Side-chain replacements in a minibinder against a winged helix-turn-helix protein

The starting design was an 85-residue helical minibinder that could not be placed with confidence on its target, a winged helix-turn-helix domain-containing protein from Betaproteobacteria. All structures and changes in binding described here came from computation, not experiment.

Target sequence: MDSPERNAGEIPTRKEAGQAKRPQAMSVDSWETLSKKVYWDRDVPLERWRERISTGHRSYLPAAVSTMTPTEFVRYYGLSKFKRDWPALRAKLSNKAVKYAPVFDLAWSQAVGGGWNLRPTEDFFSMPERRRNFLTQVARVPGMSIYEVAKSLGLQYRRAHDHATNLLRDGKIRAVETIERGHRKMKLFPTYAPQKVPLGGGTTSQVNSSRKVSPDLIVAA

Starting binder sequence: MSELARNIANLIRKLLDKKVPGDEALEQKLAPRLFDIAYKIIEENDDEDGSDVSEEDLKEKFEKHLEEVEDLSPEEAAILKALLR

Co-folded model of the target and the binder:
Amino acid sequence: MDSPERNAGEIPTRKEAGQAKRPQAMSVDSWETLSKKVYWDRDVPLERWRERISTGHRSYLPAAVSTMTPTEFVRYYGLSKFKRDWPALRAKLSNKAVKYAPVFDLAWSQAVGGGWNLRPTEDFFSMPERRRNFLTQVARVPGMSIYEVAKSLGLQYRRAHDHATNLLRDGKIRAVETIERGHRKMKLFPTYAPQKVPLGGGTTSQVNSSRKVSPDLIVAA
Amino acid sequence: MSELARNIANLIRKLLDKKVPGDEALEQKLAPRLFDIAYKIIEENDDEDGSDVSEEDLKEKFEKHLEEVEDLSPEEAAILKALLR
């Protein structure tokens, strides 16, 4: 009941053993290990669990909230689903789970404000090193164009464009189009750039939707 | 018990509000750890009503649990400890 299946199906951490040692990330039990702690008397496949949680199931939901940390819950339920669903799930909490609600409420508020990242090291270290460096530079100096990031890293523009295209497609960065002197200029930001956070104000007001930047435009380089 | 959870959540909000401006990647990494530590503190005090737990007691509990987070680098742990002060 070691946790390889948590990693084997969706997260290939075994392939990355040598790469995963550099920056530290928060540890999360495998689904097999975690689900046996929460639902000791049965096997619960992850997809079935997600379905049960999404409907606010009267036994699955309180057991999950009573036994999982916010990181574990969000990891397996999904950050996007958590952002969408938590207020409705919160209203259905009962029993001992209610005492944890304020902590999950805070986690939810942070998530909708763009300040949460589930496990940056798993996604971060599974990508090629040069792509990680590109992502890191965008996070360090938000608001640069692809050309400016390429110049700062000593990359050929074509390679930088490929990195940006993949990161945009995968939702790891976002682009904001501006018009300067009559020319469109695309500026790159980390997906979770800070903003002043009222509860739901950051969900769509950030120009990080993929609709803002056409994939055809990005691929032109 | 809900009062303890509210006090913990308020402490975390104060800590996150004091973050270094412009370091969103660090905030995104550290905030979930604070939430998980808060969860552990609530779990450990399941038998207590929490009415006597001062902010300084909460800070001590957070600092103690930082040693239990295996994935924190020494730099990350130092940042969290400085924020607790």

Each step altered the best design so far, called the incumbent, and was judged against it.

Step 1. By the model's reckoning, the F35L variant was a stronger binder than the starting design. The binder now had a defined pose, with Leu35 in its second helix lying against target Val103, Leu106, Ala107 and Trp116. Leucine may have fitted this hydrophobic patch better than the larger, rigid phenylalanine ring. The variant became the incumbent.

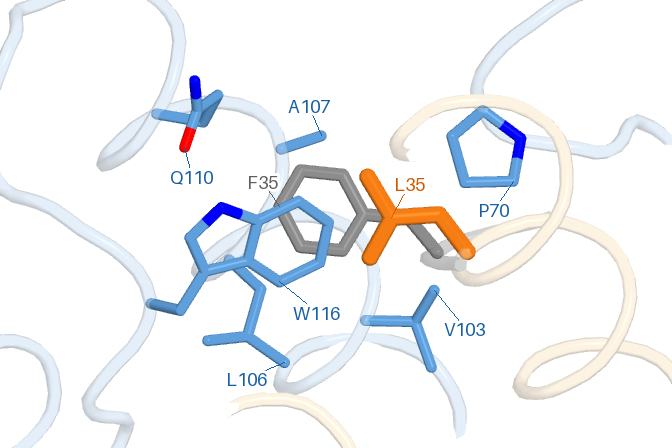
F35L, with the old side chain in gray, the new in orange and target residues, including Val103, Leu106, Ala107 and Trp116, in blue. The close-ups each come from a single predicted structure, whose polar contacts are dashed; a bond that most other predictions lack is treated as absent in the text.

Step 2. E43A was predicted to enhance affinity. Binder position 43, in helix 2, touched target Tyr100 before and after, although the pose shifted. Alanine plausibly kept that contact without the cost of partly burying a carboxylate against an aromatic ring. The replacement was carried forward.

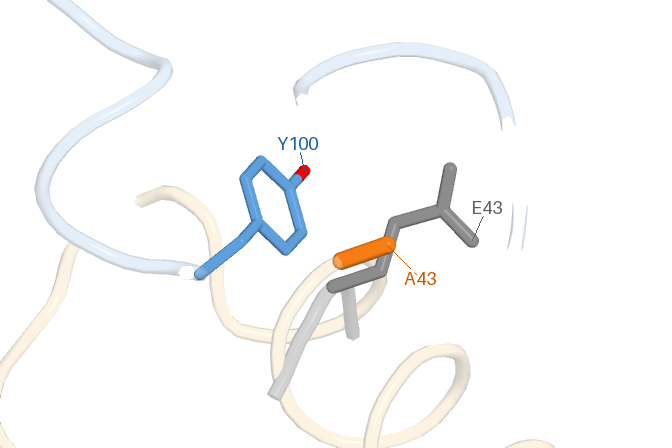
E43A beside target Tyr100.

Step 3. With Y39H, the binder was expected to bind about equally well. Tyr39, in binder helix 2, had hydrogen-bonded to the target backbone at Val65, Ser66, Thr67 and Met68. In a shifted pose, histidine kept the bonds to Val65 and Met68 and the packing against target Pro70, Tyr100 and Phe104, suggesting that a smaller polar ring could do much the same job. Tyr39 was retained.

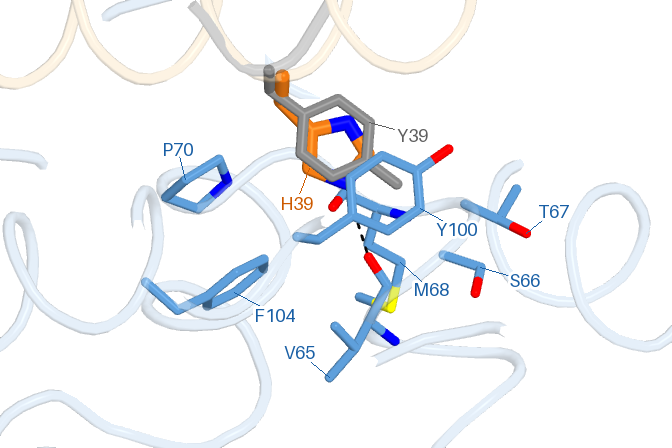
Y39H with target Val65 to Met68, Tyr100 and Phe104.

Step 4. For A5E/I42E/D71V, computed affinity declined steeply from the incumbent, and no reliable pose remained. Binder Ala5 had rested on target Pro102 and binder Ile42 on target Lys99 and Tyr100, while Asp71, in a binder loop, had bonded to the backbone of target Ser27. Placing charges at packing positions or removing the polar bond could each have contributed. The variant was discarded.

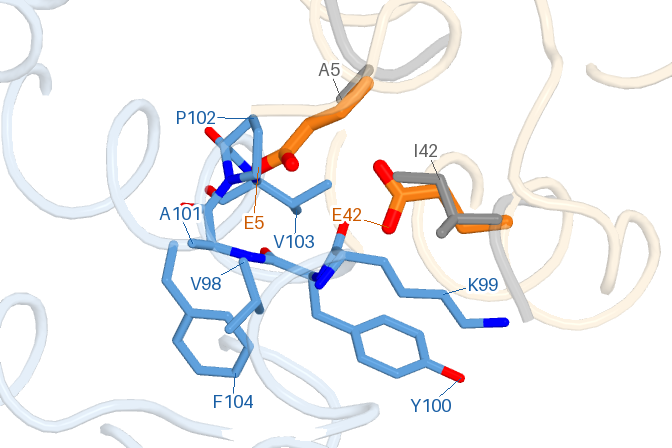
I42E and A5E laid onto the earlier pose, near target Lys99, Tyr100 and Pro102.

Step 5. With the incumbent as baseline, R33H lowered predicted affinity and was not kept. Either side chain at this helix 2 position touched target Met26, so local contacts did not explain the decline. The pose shifted, however, and the loss of a salt bridge between binder Arg6 and target Glu122 may have mattered in this background.

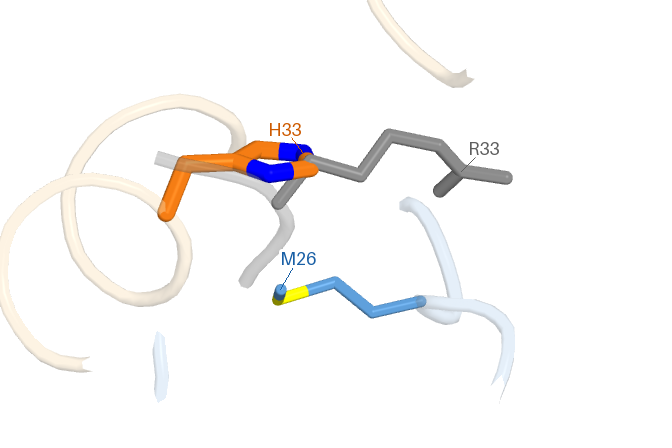
R33H beside target Met26.

Step 6. In terms of modelled binding, A31I was a setback. Ala31, in binder helix 2, had touched target Trp116, and isoleucine reached target Gln110 as well. As the pose moved, binder Ile12 took over from Ala9 against target Leu106. These contacts offered no clear reason for the decline, and the incumbent stood.

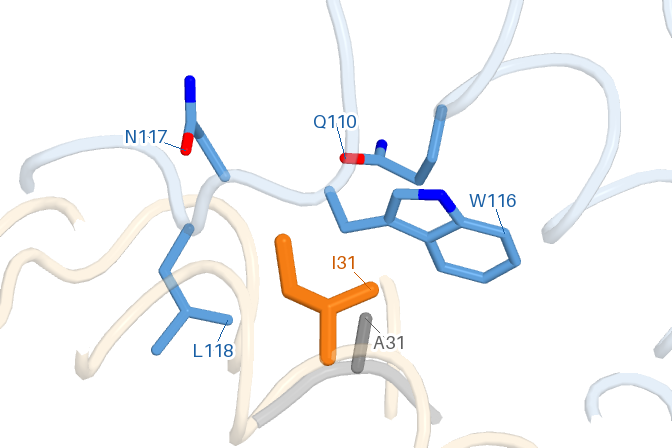
A31I near target Gln110 and Trp116, with the old binder laid onto the new pose.

Step 7. The model rated the D71H variant a weaker binder than the incumbent. The binder's loop residue Asp71 had hydrogen-bonded to the backbone of target Ser27, and histidine still bonded to that serine in a shifted pose, but no longer to its backbone. A compact carboxylate may have been the better partner for this target loop. Asp71 stayed.

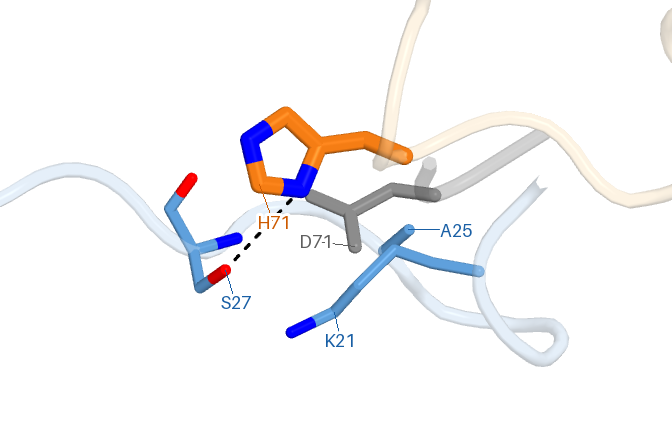
D71H near target Lys21, Ala25 and Ser27, with the old binder laid onto the new pose.

Step 8. I12V/D36V was predicted to reduce affinity greatly and was dropped. Asp36, in binder helix 2, had hydrogen-bonded to target Thr69 and Thr71, including the Thr71 backbone. Valine, whose side chain cannot form such bonds, lay against target Met26 instead, while binder Val12 met target Leu106. The lost polar contacts were the likelier cause, although neither replacement was tested alone.

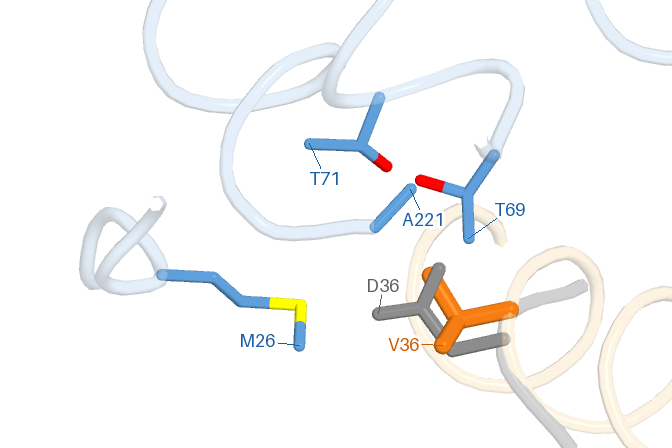
D36V near target Met26, Thr69 and Thr71, with the old binder laid onto the new pose.

Step 9. With D36E, the binder was expected to bind far worse, and it could no longer be placed reliably. Glutamate kept the charge and added only a methylene group. The bonds to target Thr69 and Thr71 therefore seemed to depend on the exact reach of aspartate, with negative charge alone being insufficient. Asp36 was retained.

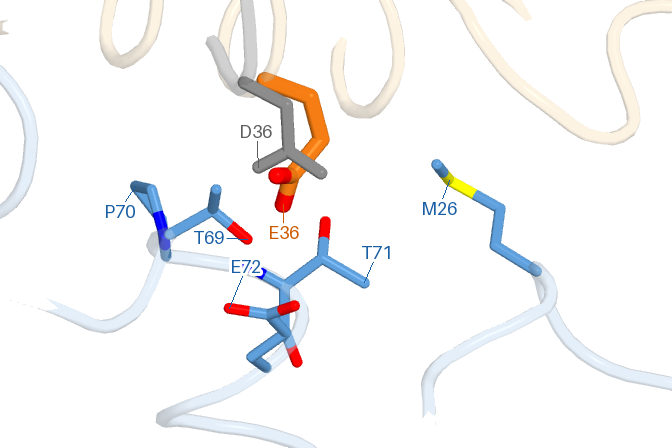
D36E laid onto the earlier pose, near target Thr69, Pro70, Thr71 and Glu72.

Step 10. For Q28S/K29R/P32S, computed affinity improved on the incumbent. All three sites lay in binder helix 2. Ser28, like the glutamine before it, grazed target Gln110, Arg29 came just within reach of target Gln24 and Met26, and Ser32 kept the contact with Met26. Removing a proline may have relaxed the helix, but no replacement could be credited separately. Nor did the shifted contacts clearly explain the gain: binder Ala31 reached target Gln110, but binder Arg6 lost its salt bridge, binder Asp36 lost its bond to target Thr69, and binder Arg13 approached the like charge of target Arg119. This variant became the incumbent.

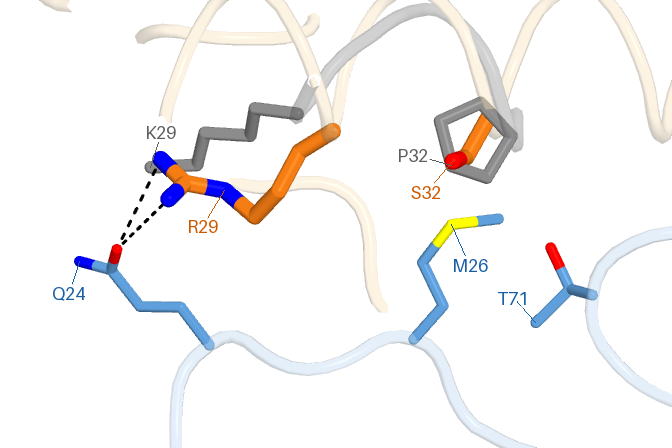
P32S and K29R near target Gln24, Met26 and Thr71, with the old binder laid onto the new pose.

Step 11. Relative to the incumbent, A5W/R29N/D36Q sharply lowered predicted affinity and left no dependable pose. Glutamine probably disturbed the bonds from binder position 36 to target Thr71, in line with step 9. Tryptophan may also have been too bulky where Ala5, in binder helix 1, had met target Pro102. None of the three was kept.

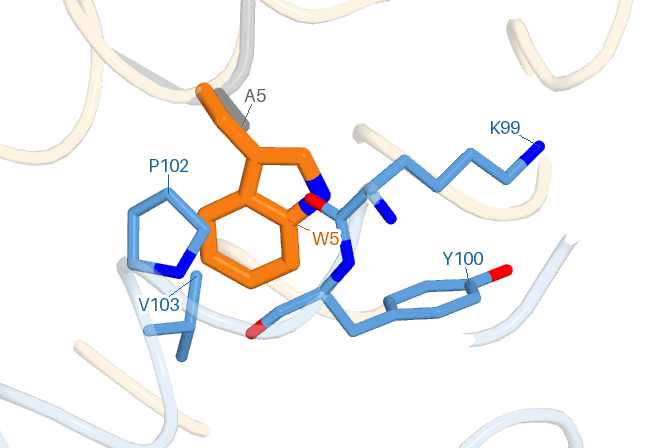
A5W laid onto the earlier pose, near target Lys99, Tyr100, Pro102 and Val103.

Step 12. For modelled binding, S32E/D36S/D46E was a large loss, and the variant was set aside without a settled pose. Binder Ser32, Asp36 and Asp46 had respectively touched target Met26, bonded to target Thr71 and formed a salt bridge with target Lys99. Removal of Asp36 was again a plausible cause, though inseparable from the other changes.

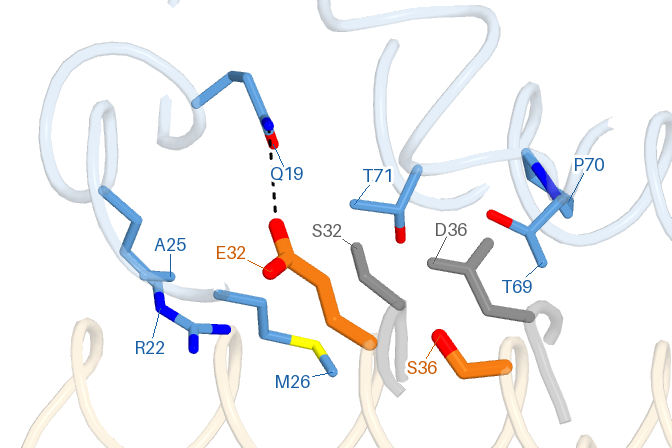
S32E and D36S with target Met26, Thr69, Pro70 and Thr71.

Step 13. By the model's estimate, the E70P variant was about as good a binder as the incumbent. Neither residue at this binder loop position made lasting contact with the target, which probably explained the tolerance. The shifted pose added a hydrogen bond from binder Arg29 to the backbone of target Gln24 without evident benefit. The incumbent was unchanged.

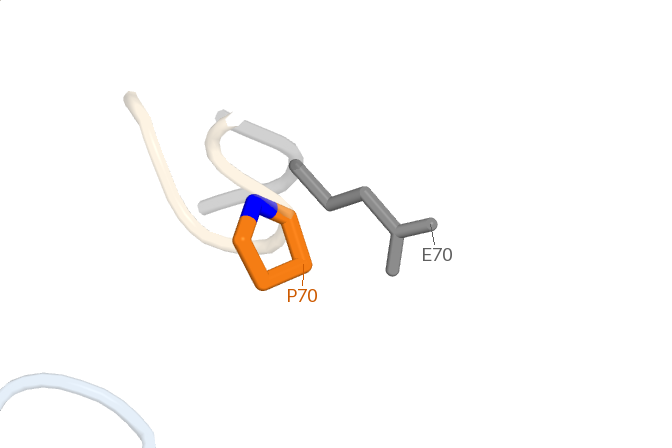
E70P, with no target residue close enough to be drawn.

Step 14. R33H/A38K was predicted to be strongly affinity-reducing, and the binder's placement became uncertain. In binder helix 2, Arg33 had touched target Met26 and Ala38 had sat against target Val103. A long, charged lysine would probably fit poorly on that hydrophobic surface, although its effect was not isolated. The pair was rejected.

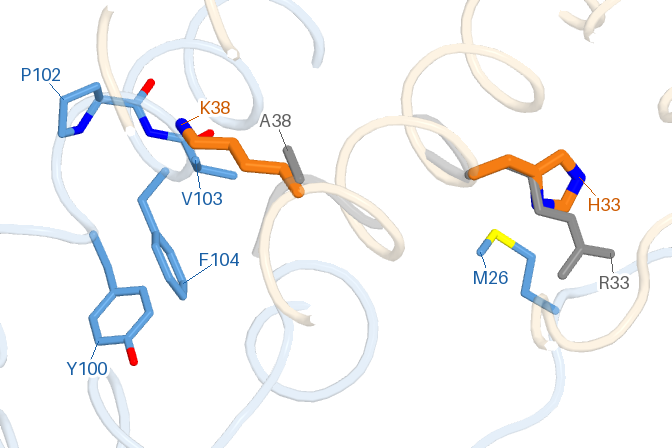
A38K and R33H laid onto the earlier pose, with target Met26, Tyr100 and Val103.

Step 15. With Y39H, now made in the newer incumbent, the binder was expected to bind about as well as before. Histidine again kept the bonds to the backbone of target Val65 and Met68 and gave up those to Ser66 and Thr67. Its packing partners matched those of tyrosine, suggesting that filling the site mattered more than making every bond. Tyr39 remained.

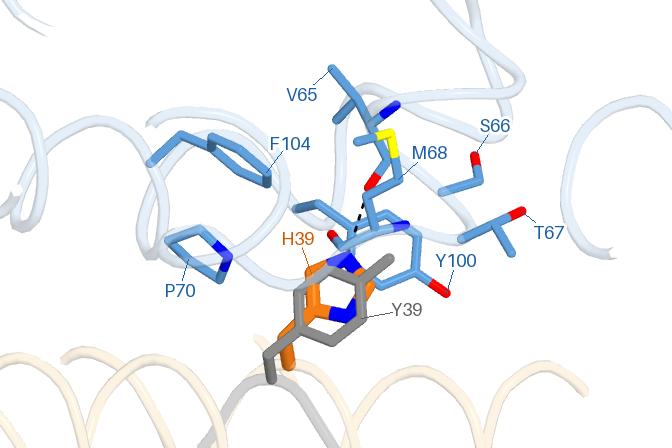
Y39H among target Val65 to Met68, Pro70, Tyr100 and Phe104.

Step 16. For L16E/V20A/D46A, computed affinity fell far below that of the incumbent. Leu16, in binder helix 1, had lain against target Trp116 and bonded through its backbone to target Lys196, whereas glutamate only brushed target Gln110. Binder Ala46 could not keep the salt bridge to target Lys99, and binder position 20 had no steady contact in either form. Lost hydrophobic packing and lost charge pairing may both have contributed. The variant was discarded.

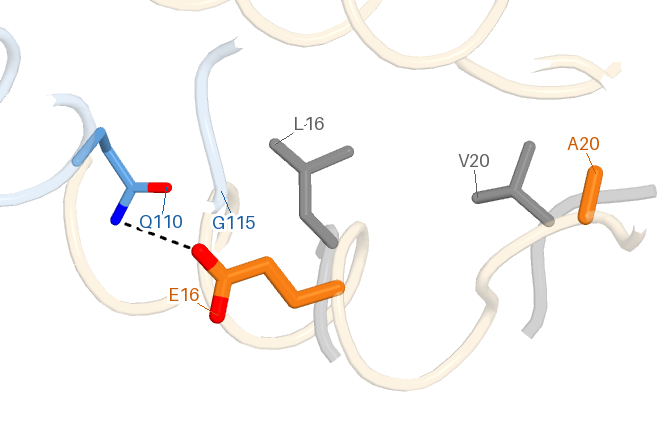
L16E and V20A with target Gln110 and Gly115, the old binder laid onto the new pose.

Step 17. Against the incumbent baseline, A31I/R33H raised predicted affinity and was kept. Binder Ile31 added target Gly115 to the existing contacts with Gln110 and Trp116, while binder His33 stayed on target Met26. The pose shifted, bringing binder Ala9, Ile12 and Leu16 against target Pro102, Leu106 and Gln110, respectively, and parting binder Arg13 from target Arg119. These gains may have outweighed packing lost by binder Leu35 and Asp36. Each replacement had been unfavorable alone before step 10, so the benefit apparently depended on their pairing, on the altered helix around them, or on both.

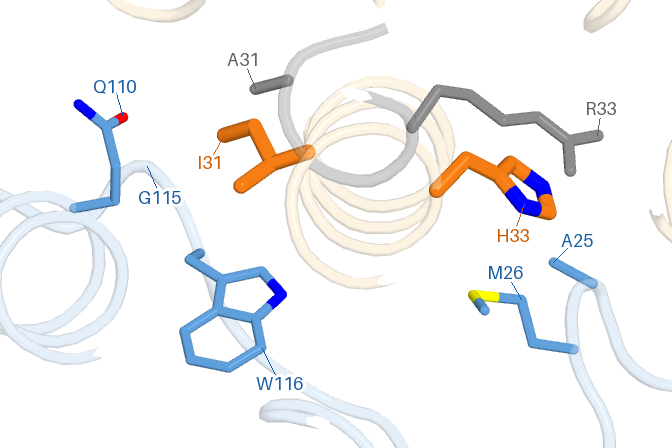
A31I and R33H with target Met26, Gln110, Gly115 and Trp116.

The best design overall was that of step 17, which carried Q28S/K29R/A31I/P32S/R33H/F35L/E43A. It had a confidently modelled interface and was predicted to bind far better than the starting design.

Final binder sequence: MSELARNIANLIRKLLDKKVPGDEALESRLISHLLDIAYKIIAENDDEDGSDVSEEDLKEKFEKHLEEVEDLSPEEAAILKALLR

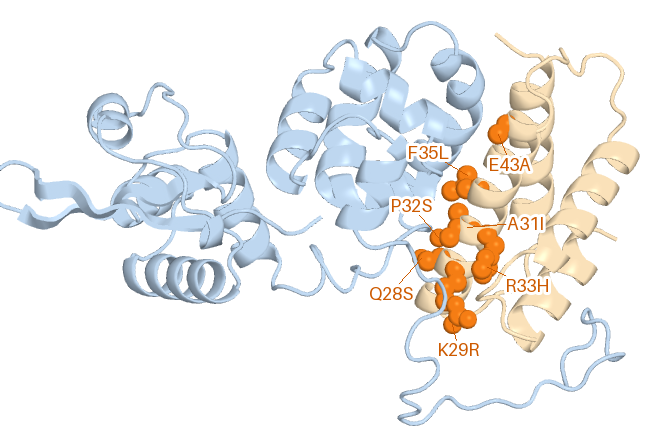
The final complex, with the target in pale blue, the binder in pale orange and side chains that differ from the start as orange spheres.

The predictions favored an interface carried mainly by binder helix 2. Leucine suited position 35, against the hydrophobic patch of target Leu106, Ala107 and Trp116. Position 36 called for aspartate to bond with target Thr69 and Thr71, and every variant lacking it fared far worse. Position 39 accepted a hydrogen-bonding ring, tyrosine or histidine, facing the target backbone from Val65 to Met68, and alanine was preferred to glutamate at position 43, beside target Tyr100. Binder Ser28, Arg29 and Ser32 were favored as a group, and Ile31 and His33 only as a pair added to that group.

Around this core, the predictions favored keeping binder Asp71 against the backbone of target Ser27. On the weaker evidence of combined replacements, they also favored small residues at binder positions 5 and 38, hydrophobic ones at 16 and 42, and Asp46 opposite target Lys99. They argued against putting charge at those nonpolar positions, adding bulk at the small ones, or altering Asp36 even conservatively.